# Redesigning a nanobody against a DUF2071 domain-containing protein

Target, a DUF2071 domain-containing protein: METVAGVEALTVWIGVERFDNGADVRVRVRFFADRPHEVEVAGFANAASVPLSHLILTATMGNWARLRRLHLADRIVTAAELWPDFSGTAFAEHARFPLSELSREDGAAIVSATGDEEDPWSVEYSPDTATHWRFLGRRAAQTWRVDDPHPELEAVVNARWSYWASASPIPGGPAYENFEIIEPFRQGAAFRFSVEEVRPPE

Starting nanobody, numbered sequentially: EVQLVESGGGLVQAGGSLRLSCAASGSISGIRARGWYRQAPGKQRVVVASIDSGGITEYSNSVKGRFTISRDNAKNTVYLQMNSLKPEDTAVYYCWLVDLLRRNYWGQGTQVTVSS

Predicted starting complex, target first:
């Protein structure tokens, strides 16, 4: 445990096995006491690493939360709009959104994915999907926040018609599965990811 | 730059077979997945089959059991064996590849026409 800018934080360093392409990295993960639903992730190239071109951070398993609405600066984009005839168990192709389409708050880039179900607490999961991936039956929001975004930052999504590792269809149609942030690599650049419960409408 | 070159399309009678091939060339930053999409007249391009870097295959419901995707990594080529073809399989078939930076690459498309 340590103090960062006056806030108690848990810092975890993760050593990553060197990749076959010569990338040699470590990852810093931080959890802040005043932001319990958020994780900060930063990547670092070790001295032995080949030059790194890009950093990719992936939030996976979004399709279990049935996140279908991607919140951009001026519009909400749905999985059904991006892939209107999508079916089967294959991944949809990736859709990319540049920094210019993302919301900004005090210079930070912000992009969120949310659900669209009227009553997410009543949605049942197929028996073949119910074990390690069970969602709480609550609406959730997933958010990337990048305080100092690279000009080439992109948000990237894909989707599936079925739950991951399953042939069971997602109730209500395809949902975002991978929710990614991609930018050119910069030593120690930090990215914040949060999962927050969306309260039921009153 | 990545280039994808398809071959093997054509005209075939219902119940027949075709084998599509797609060779990839150029500077590839690593392959996340590759496969085949198709676009029927007046319709959106939709996925047919895919194979990921670990060899896991996926198929659309409309082709499962009839089509088989395979690859030859030494030749940087992916194949689609299409058996028991039906008129509703008539479409332009596109080779597809996605790299480790999530960039999509497409072939020029090859016409498959299945006559009744």
């Amino acid at each position: 445990m340590e103090t960062v800018a006056g806030v108690e934080a848990l810092t975890v360093w993760i050593g990553v096995e060197r990749f076959d392409n010569g990338a040699d990295v470590r990852v810093r993960v931080r959890f802040f006491a005043d932001r319990p639903h958020e994780v900060e992730v930063a990547g670092f190239a070790n001295a032995a690493s080949v030059p790194l071109s890009h950093l990719i951070l992936t939030a996976t398993m979004g399709n279990w939360a049935r996140l279908r609405r991607l919140h951009l600066a001026d519009r909400i984009v749905t999985a059904a709009e991006l892939w209107p005839d999508f079916s089967g168990t294959a991944f949809a192709e990736h859709a990319r959104f540049p920094l210019s389409e993302l919301s900004r708050e005090d210079g930070a880039a912000i992009v969120s994915a949310t659900g669209d179900e009227e009553d997410p607490w009543s949605v049942e999961y197929s028996p073949d999907t119910a074990t390690h991936w069970r969602f709480l039956g609550r609406r959730a929001a997933q958010t990337w926040r990048v305080d100092d975004p690279h000009p080439e930052l992109e948000a990237v999504v894909n989707a599936r018609w079925s739950y991951w590792a399953s042939a069971s269809p997602i109730p209500g149609g395809p949902a975002y599965e991978n929710f990614e942030i991609i930018e050119p690599f910069r030593q120690g650049a930090a990215f914040r990811f949060s999962v927050e419960e969306v309260r039921p409408p009153e | 730059e990545v280039q994808l070159v398809e071959s093997g399309g054509g005209l075939v009678q219902a119940g027949g077979s075709l084998r599509l091939s797609c060779a990839a060339s150029g500077s590839i930053s690593g392959i996340r997945a590759r496969g085949w999409y198709r676009q029927a007249p007046g319709k959106q391009r939709v996925v047919v089959a895919s194979i990921d870097s670990g060899g896991i295959t996926e198929y659309s419901n409309s082709v499962k059991g009839r089509f088989t995707i395979s690859r030859d990594n030494a030749k940087n080529t992916v194949y689609l064996q299409m058996n028991s073809l039906k008129p509703e399989d008539t479409a332009v078939y596109y080779c597809w590849l996605v790299d480790l930076l999530r960039r999509n690459y497409w072939g020029q498309g090859t016409q498959v026409t299945v006559s009744s």

All structures and binding effects described here come from computer prediction, not laboratory measurement.

## Arg102 to Pro

Q: What does proline do at the binder's position 102, in CDR3?

A: The modelled interaction gets weaker, with no reliable docking. Arg102 lies against the target's Ile56, His94, Val156 and Ile182, forms a salt bridge with Glu180, and hydrogen bonds through its backbone to Arg96. Proline lacks the reach, charge and backbone NH, any of which could matter. The starting design remains the template.

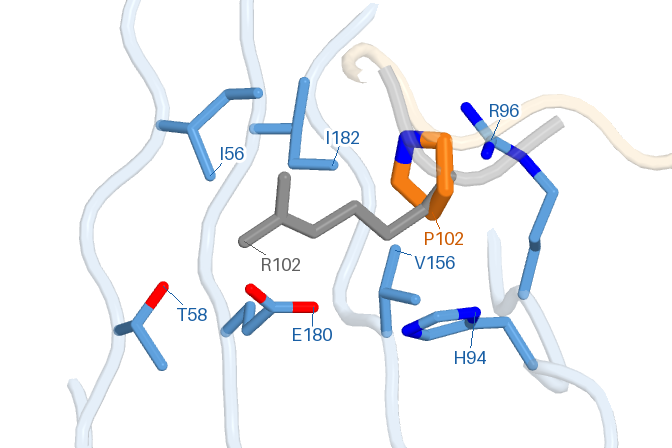
Arg102 to Pro overlaid on the earlier pose, with the old side chain gray, the new one orange and target residues including His94 and Glu180 blue. Dashes in these pictures mark polar contacts in a single prediction; the text counts only contacts that most of the models share.

## Trp96 to Tyr, Arg102 to His

Q: How do these CDR3 substitutions fare together?

A: They are predicted to weaken binding, and the pose becomes uncertain. The binder's Trp96 only grazes the target's Glu93, so the likelier cause is replacing Arg102 with a shorter, mostly neutral side chain.

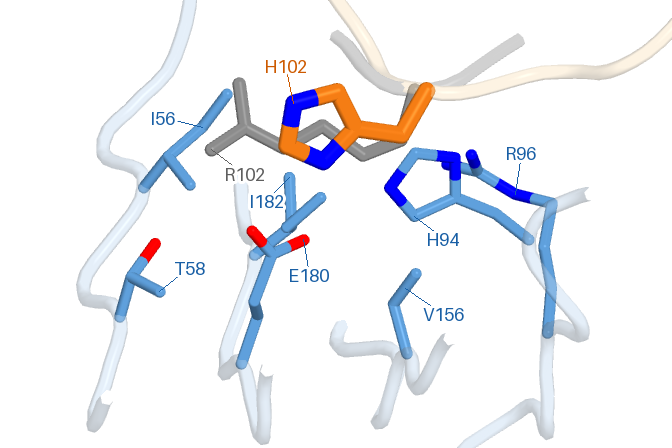
Arg102 to His near the target's Ile56, His94 and Glu180.

## Ser50 to Asn

Q: What comes of an amide at this CDR2 position?

A: A predicted gain. The binder's Ser50 hardly reaches the target's Ala90, whereas the longer asparagine hydrogen bonds to the backbone of Phe91. That seems to outweigh a lost hydrogen bond between binder Glu58 and target Thr89. This design becomes the template.

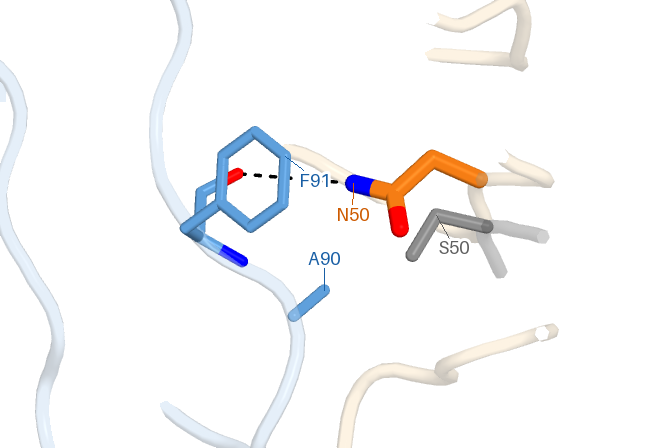
Ser50 to Asn beside the target's Ala90 and Phe91.

## Leu100 to Met, Arg102 to Asn

Q: How does CDR3 respond to this pair?

A: The design is far less likely to bind, by the model, and has no dependable pose. The binder's Leu100 only brushes the target's Ile56. Losing Arg102's packing and its salt bridge to target Glu180 probably matters more, though the effects are not separated.

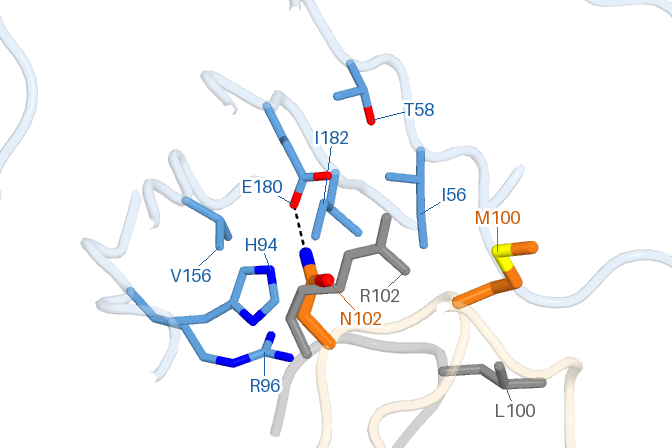
Arg102 to Asn and Leu100 to Met near the target's Ile56 and Glu180.

## Asn50 to Asp

Q: What if the binder's amide becomes an acid?

A: Binding is predicted to weaken. The hydrogen bond to the target's Phe91 backbone disappears, leaving only faint contact with Ala90 and Phe91. Aspartate has asparagine's shape but cannot donate a hydrogen bond, which suggests that this spot wants a donor. Asn50 stays.

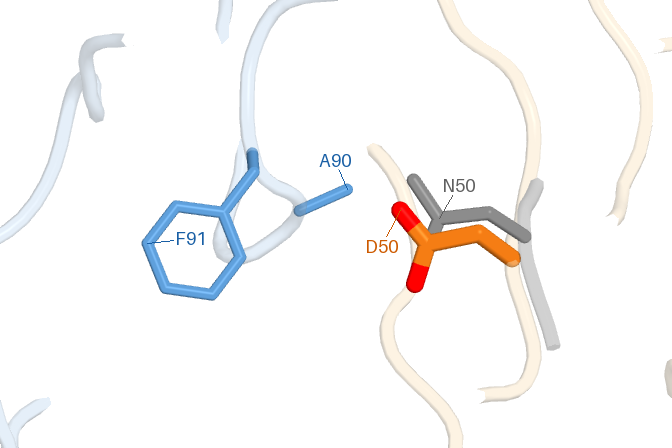
Asn50 to Asp beside the target's Ala90 and Phe91.

## Arg32 to Ser, Val98 to Tyr

Q: What follows from a smaller residue in CDR1 and a larger one in CDR3?

A: A large predicted loss, with no convincing placement of the binder. Both original residues make only marginal contact with the target's His94, so lost contacts explain little. Tyrosine may crowd the site, but that is a guess.

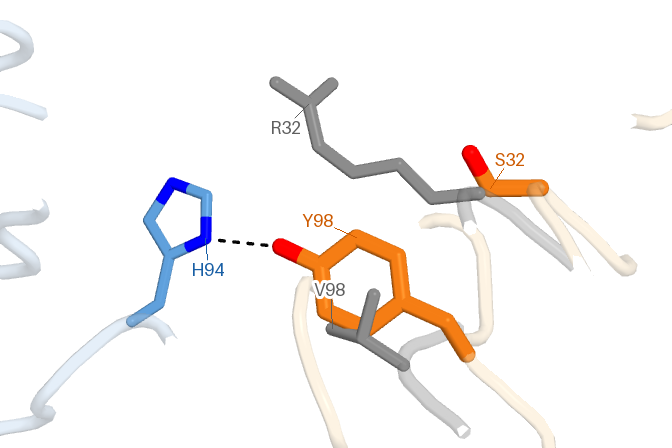
Val98 to Tyr and Arg32 to Ser around the target's His94.

## Tyr59 to Trp, Trp96 to His

Q: How does the binder take these ring exchanges?

A: The modelled interaction gets stronger. In CDR2, Trp59 keeps tyrosine's backbone hydrogen bond to the target's Thr89 and now pairs backbone to backbone with Thr89 and Ala90. His96 rests on target Glu93 as tryptophan did, and binder Ala33 and Asn50 gain packing on target Phe91. The binder may sit more snugly along this loop, though neither substitution can be credited alone. Both enter the template.

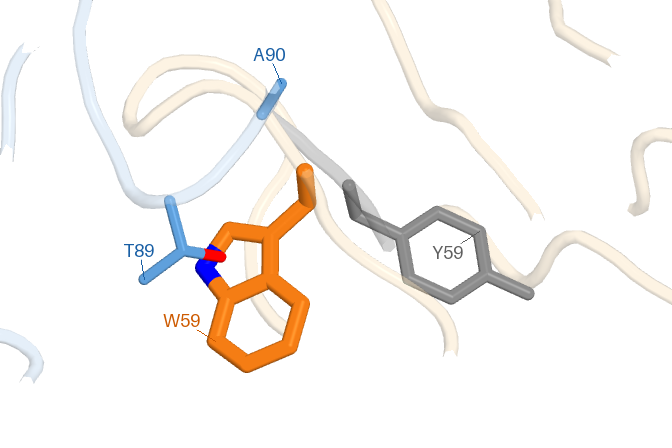
Tyr59 to Trp beside the target's Thr89 and Ala90.

## Asn50 to Leu, Arg103 to Glu

Q: What do a hydrophobe in CDR2 and a charge reversal in CDR3 bring?

A: They are predicted to weaken binding sharply. Binder Glu103 gains a salt bridge with the target's Arg96, but Leu50 lies on Ala90 and cannot hydrogen bond to Phe91. The pose shifts, and binder Tyr37 loses its hydrogen bonds to target Glu93. The new charge pair apparently cannot make up for this.

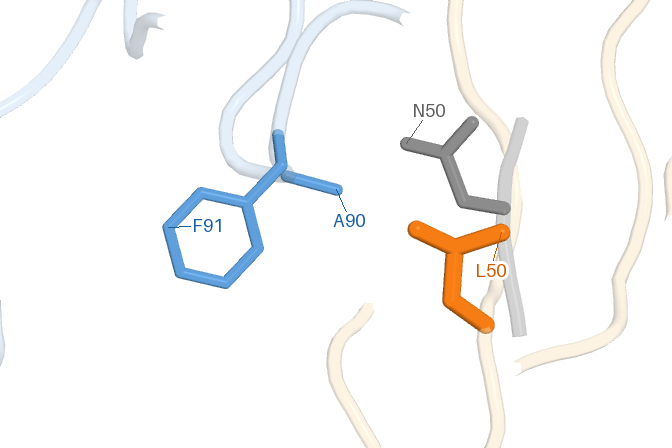
Asn50 to Leu beside the target's Ala90 and Phe91.

## Arg102 to Gln, Arg103 to Lys

Q: What happens when these neighbouring binder arginines both change?

A: The modelled interaction gets much weaker, and the model cannot settle on a pose. Arg103 has little contact to lose. Arg102, which in this template also hydrogen bonds to the target's Thr58, is the likelier cause, since neutral glutamine cannot form the salt bridge with Glu180.

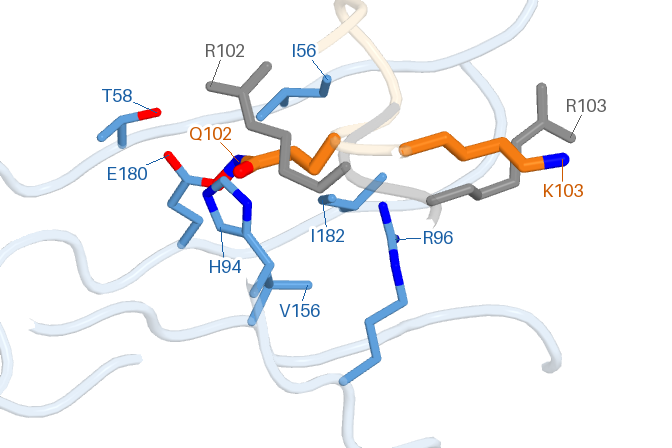
Arg102 to Gln and Arg103 to Lys near the target's Thr58, Arg96 and Glu180.

## Asn50 to Lys

Q: How does a longer hydrogen bond donor fare here?

A: It gives a predicted loss. Lysine still bonds to the target's Phe91 backbone, but packs against Ala90 instead of Phe91. Binder Ala33 also comes off Phe91, and binder Tyr37 loses its hydrogen bonds to target Glu93. It seems the donor must also be compact.

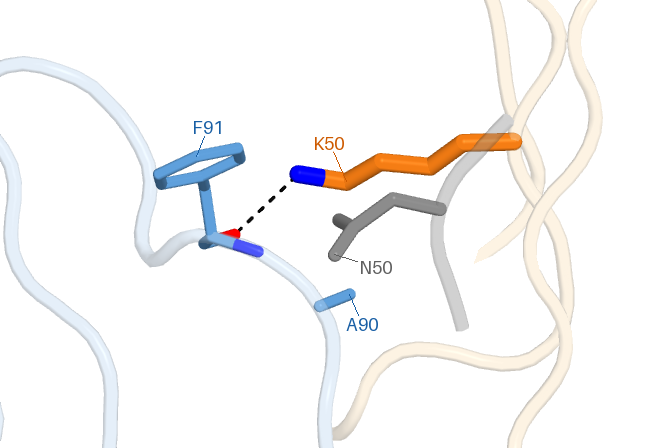
Asn50 to Lys beside the target's Ala90 and Phe91.

## Ala33 to Phe, Leu101 to Phe

Q: What is the effect of phenylalanines in CDR1 and CDR3?

A: The model rates this design much less likely to bind. Binder Phe33 still contacts the target's Phe91. Binder Phe101 retains leucine's contact with target His54 and backbone bond to Arg96, but loses Ile56. Such small changes do not explain so large a drop.

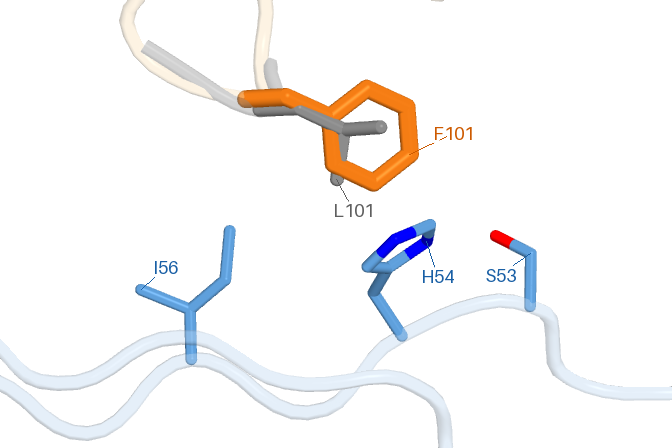
Leu101 to Phe near the target's Ser53, His54 and Ile56.

## Glu58 to Leu, Asn104 to Asp

Q: What if the binder gives up an acid in CDR2 and adds one in CDR3?

A: The modelled interaction weakens. Glu58 hydrogen bonds to the target's Thr89, packs there and on Ala90, and pairs with Arg160; leucine trades all this for contact with Trp164. Binder Asp104 adds a hydrogen bond to target His94, but the pose moves and binder Tyr37 loses its bonds to Glu93. Either substitution could be responsible.

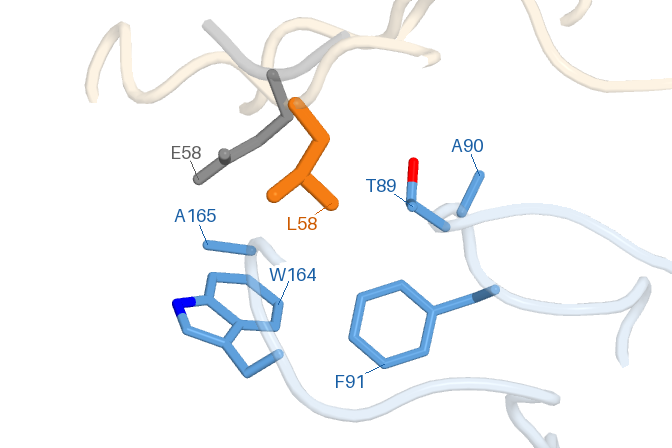
Glu58 to Leu near the target's Thr89, Ala90 and Trp164, with the old binder overlaid on the new pose.

## Arg102 to Gly, Asn104 to Pro

Q: How do glycine and proline behave in CDR3?

A: They bring a steep predicted loss and no trustworthy pose. Glycine removes the binder's entire Arg102 side chain. Proline replaces Asn104, which touches the target's Glu93 and hydrogen bonds to the His94 backbone. Both could also reshape the loop.

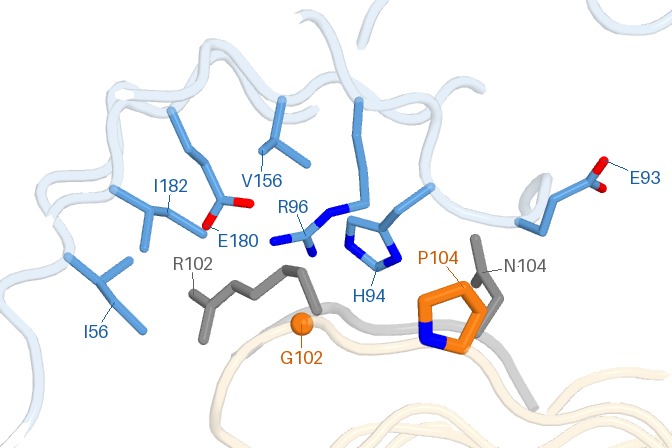
Arg102 to Gly and Asn104 to Pro overlaid on the earlier pose, near the target's Glu93, His94 and Glu180.

## Glu58 to His

Q: What does a polar ring do at the binder's position 58?

A: It is predicted to strengthen binding. The salt bridge to the target's Arg160 goes, but histidine hydrogen bonds to the Thr89 backbone and packs against Thr89, Ala90, Phe91 and Trp164. Unlike leucine, it offers both a polar group and a flat face for aromatic neighbours, which plausibly suits this patch. His58 joins the template.

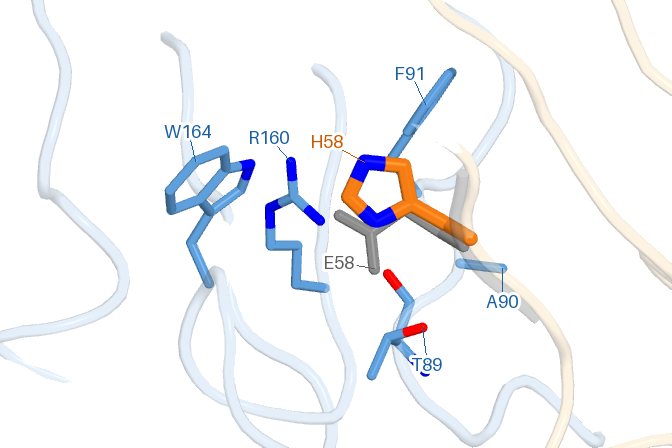
Glu58 to His among the target's Thr89, Phe91, Arg160 and Trp164.

## Arg102 to Phe

Q: How does an aromatic side chain compare with the binder's arginine?

A: The modelled interaction is far weaker, and docking is unreliable. Although the target's Ile56, Val156 and Ile182 are hydrophobic, a rigid, uncharged ring may fit poorly among them and offers Glu180 no partner.

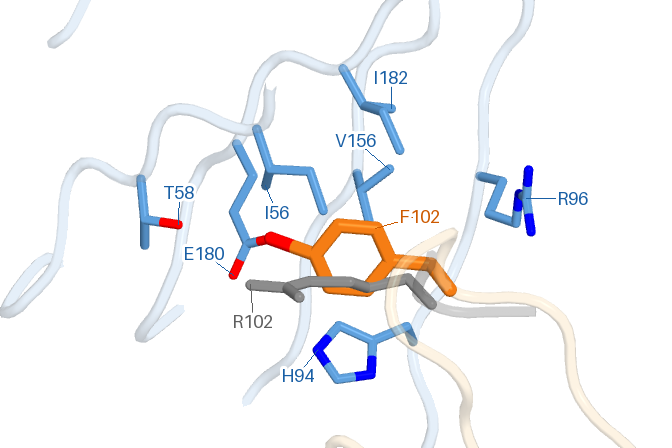
Arg102 to Phe near the target's Ile56, Val156, Glu180 and Ile182.

## Arg102 to Thr

Q: What about a short polar residue in the same place?

A: Predicted binding weakens. Threonine keeps the target's His94, Val156 and the backbone bond to Arg96, and adds another hydrogen bond to Arg96, but no longer reaches Ile56, Glu180 or Ile182. Binder Arg32 takes up a salt bridge with Glu180, apparently without compensating fully.

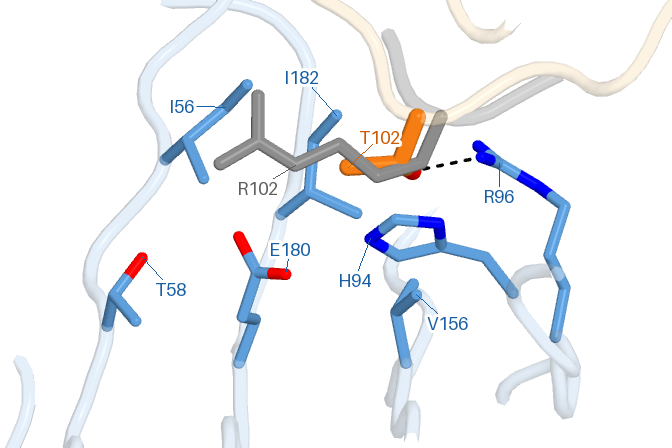
Arg102 to Thr near the target's His94, Arg96 and Val156.

## Arg102 to Lys

Q: And with a different positive side chain?

A: The design is less likely to bind, by the model. Lysine preserves the salt bridge to the target's Glu180 and most of the packing, losing only Ile56. Charge alone therefore seems insufficient, and arginine's broad, flat tip may fill the site better. Arg102 stays.

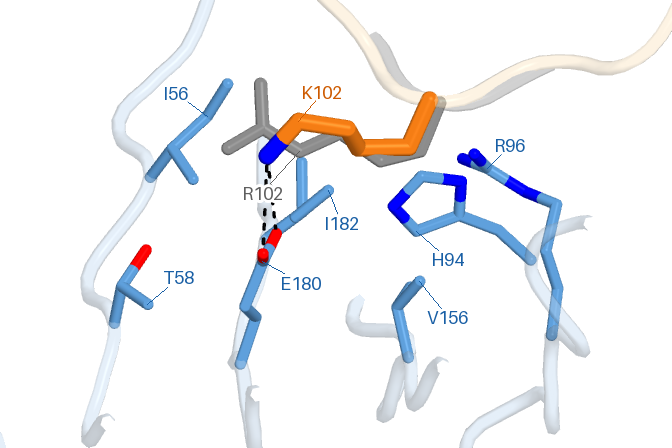
Arg102 to Lys near the target's Ile56, Glu180 and Ile182.

## Arg32 to Trp, Val98 to Ser

Q: What follows from a large ring in CDR1 and a small hydroxyl side chain in CDR3?

A: The modelled interaction strengthens. Binder Arg32 merely skims the target's His94, Asn178 and Glu180, while tryptophan lies against Phe91 and His94. Binder Ser98 replaces valine's packing on His94 with a hydrogen bond. The smaller residue may make room for the ring, though their contributions are not isolated. Both are kept.

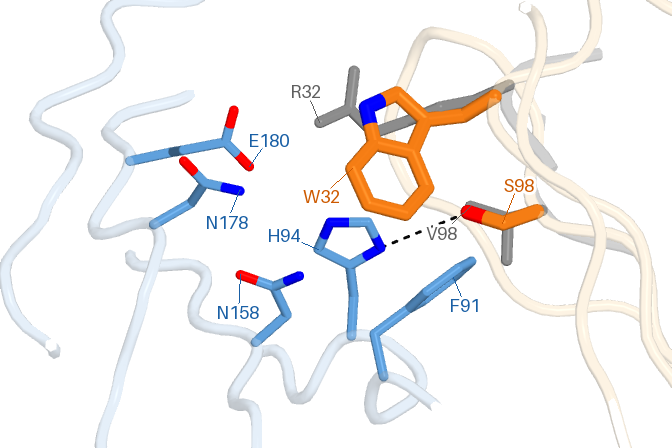
Arg32 to Trp and Val98 to Ser near the target's Phe91 and His94.

## The final design

The best design overall carries Trp32, Asn50, His58, Trp59, His96 and Ser98. It has a confidently modelled interface and is predicted to bind far better than the starting nanobody.

Final sequence: EVQLVESGGGLVQAGGSLRLSCAASGSISGIWARGWYRQAPGKQRVVVANIDSGGITHWSNSVKGRFTISRDNAKNTVYLQMNSLKPEDTAVYYCHLSDLLRRNYWGQGTQVTVSS

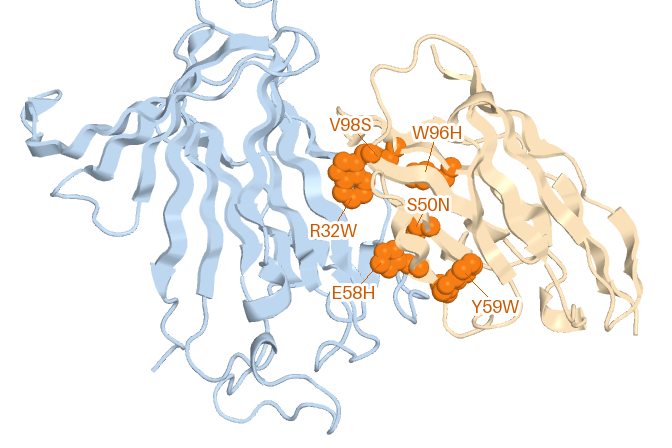
The final complex, with the target pale blue, the binder pale orange and side chains that differ from the start as orange spheres.

## What this target wants

The predictions favor arginine at binder position 102, spanning the target's Ile56, Val156 and Ile182 and pairing with Glu180. Beside it, binder Leu101 and Asn104 hold the target's His54, Arg96 and His94.

Along the target loop from Thr89 to His94, they favor hydrogen bonds to the backbone and rings against Phe91. That means a compact donor at binder position 50 and a polar ring at 58. Trp59 with His96, and Trp32 with Ser98, are supported as pairs. Binder framework residues contribute too, with Val47 on target Phe86 and Ala90, and Tyr37 and Trp106 on Glu93.

The predictions argue against replacing Arg102, even with lysine, and against acidic, hydrophobic or long side chains at 50. They also disfavor phenylalanines at 33 and 101 together, and Ser32 with Tyr98. New contacts deserve caution when they come at the cost of Tyr37's hydrogen bonds to the target's Glu93.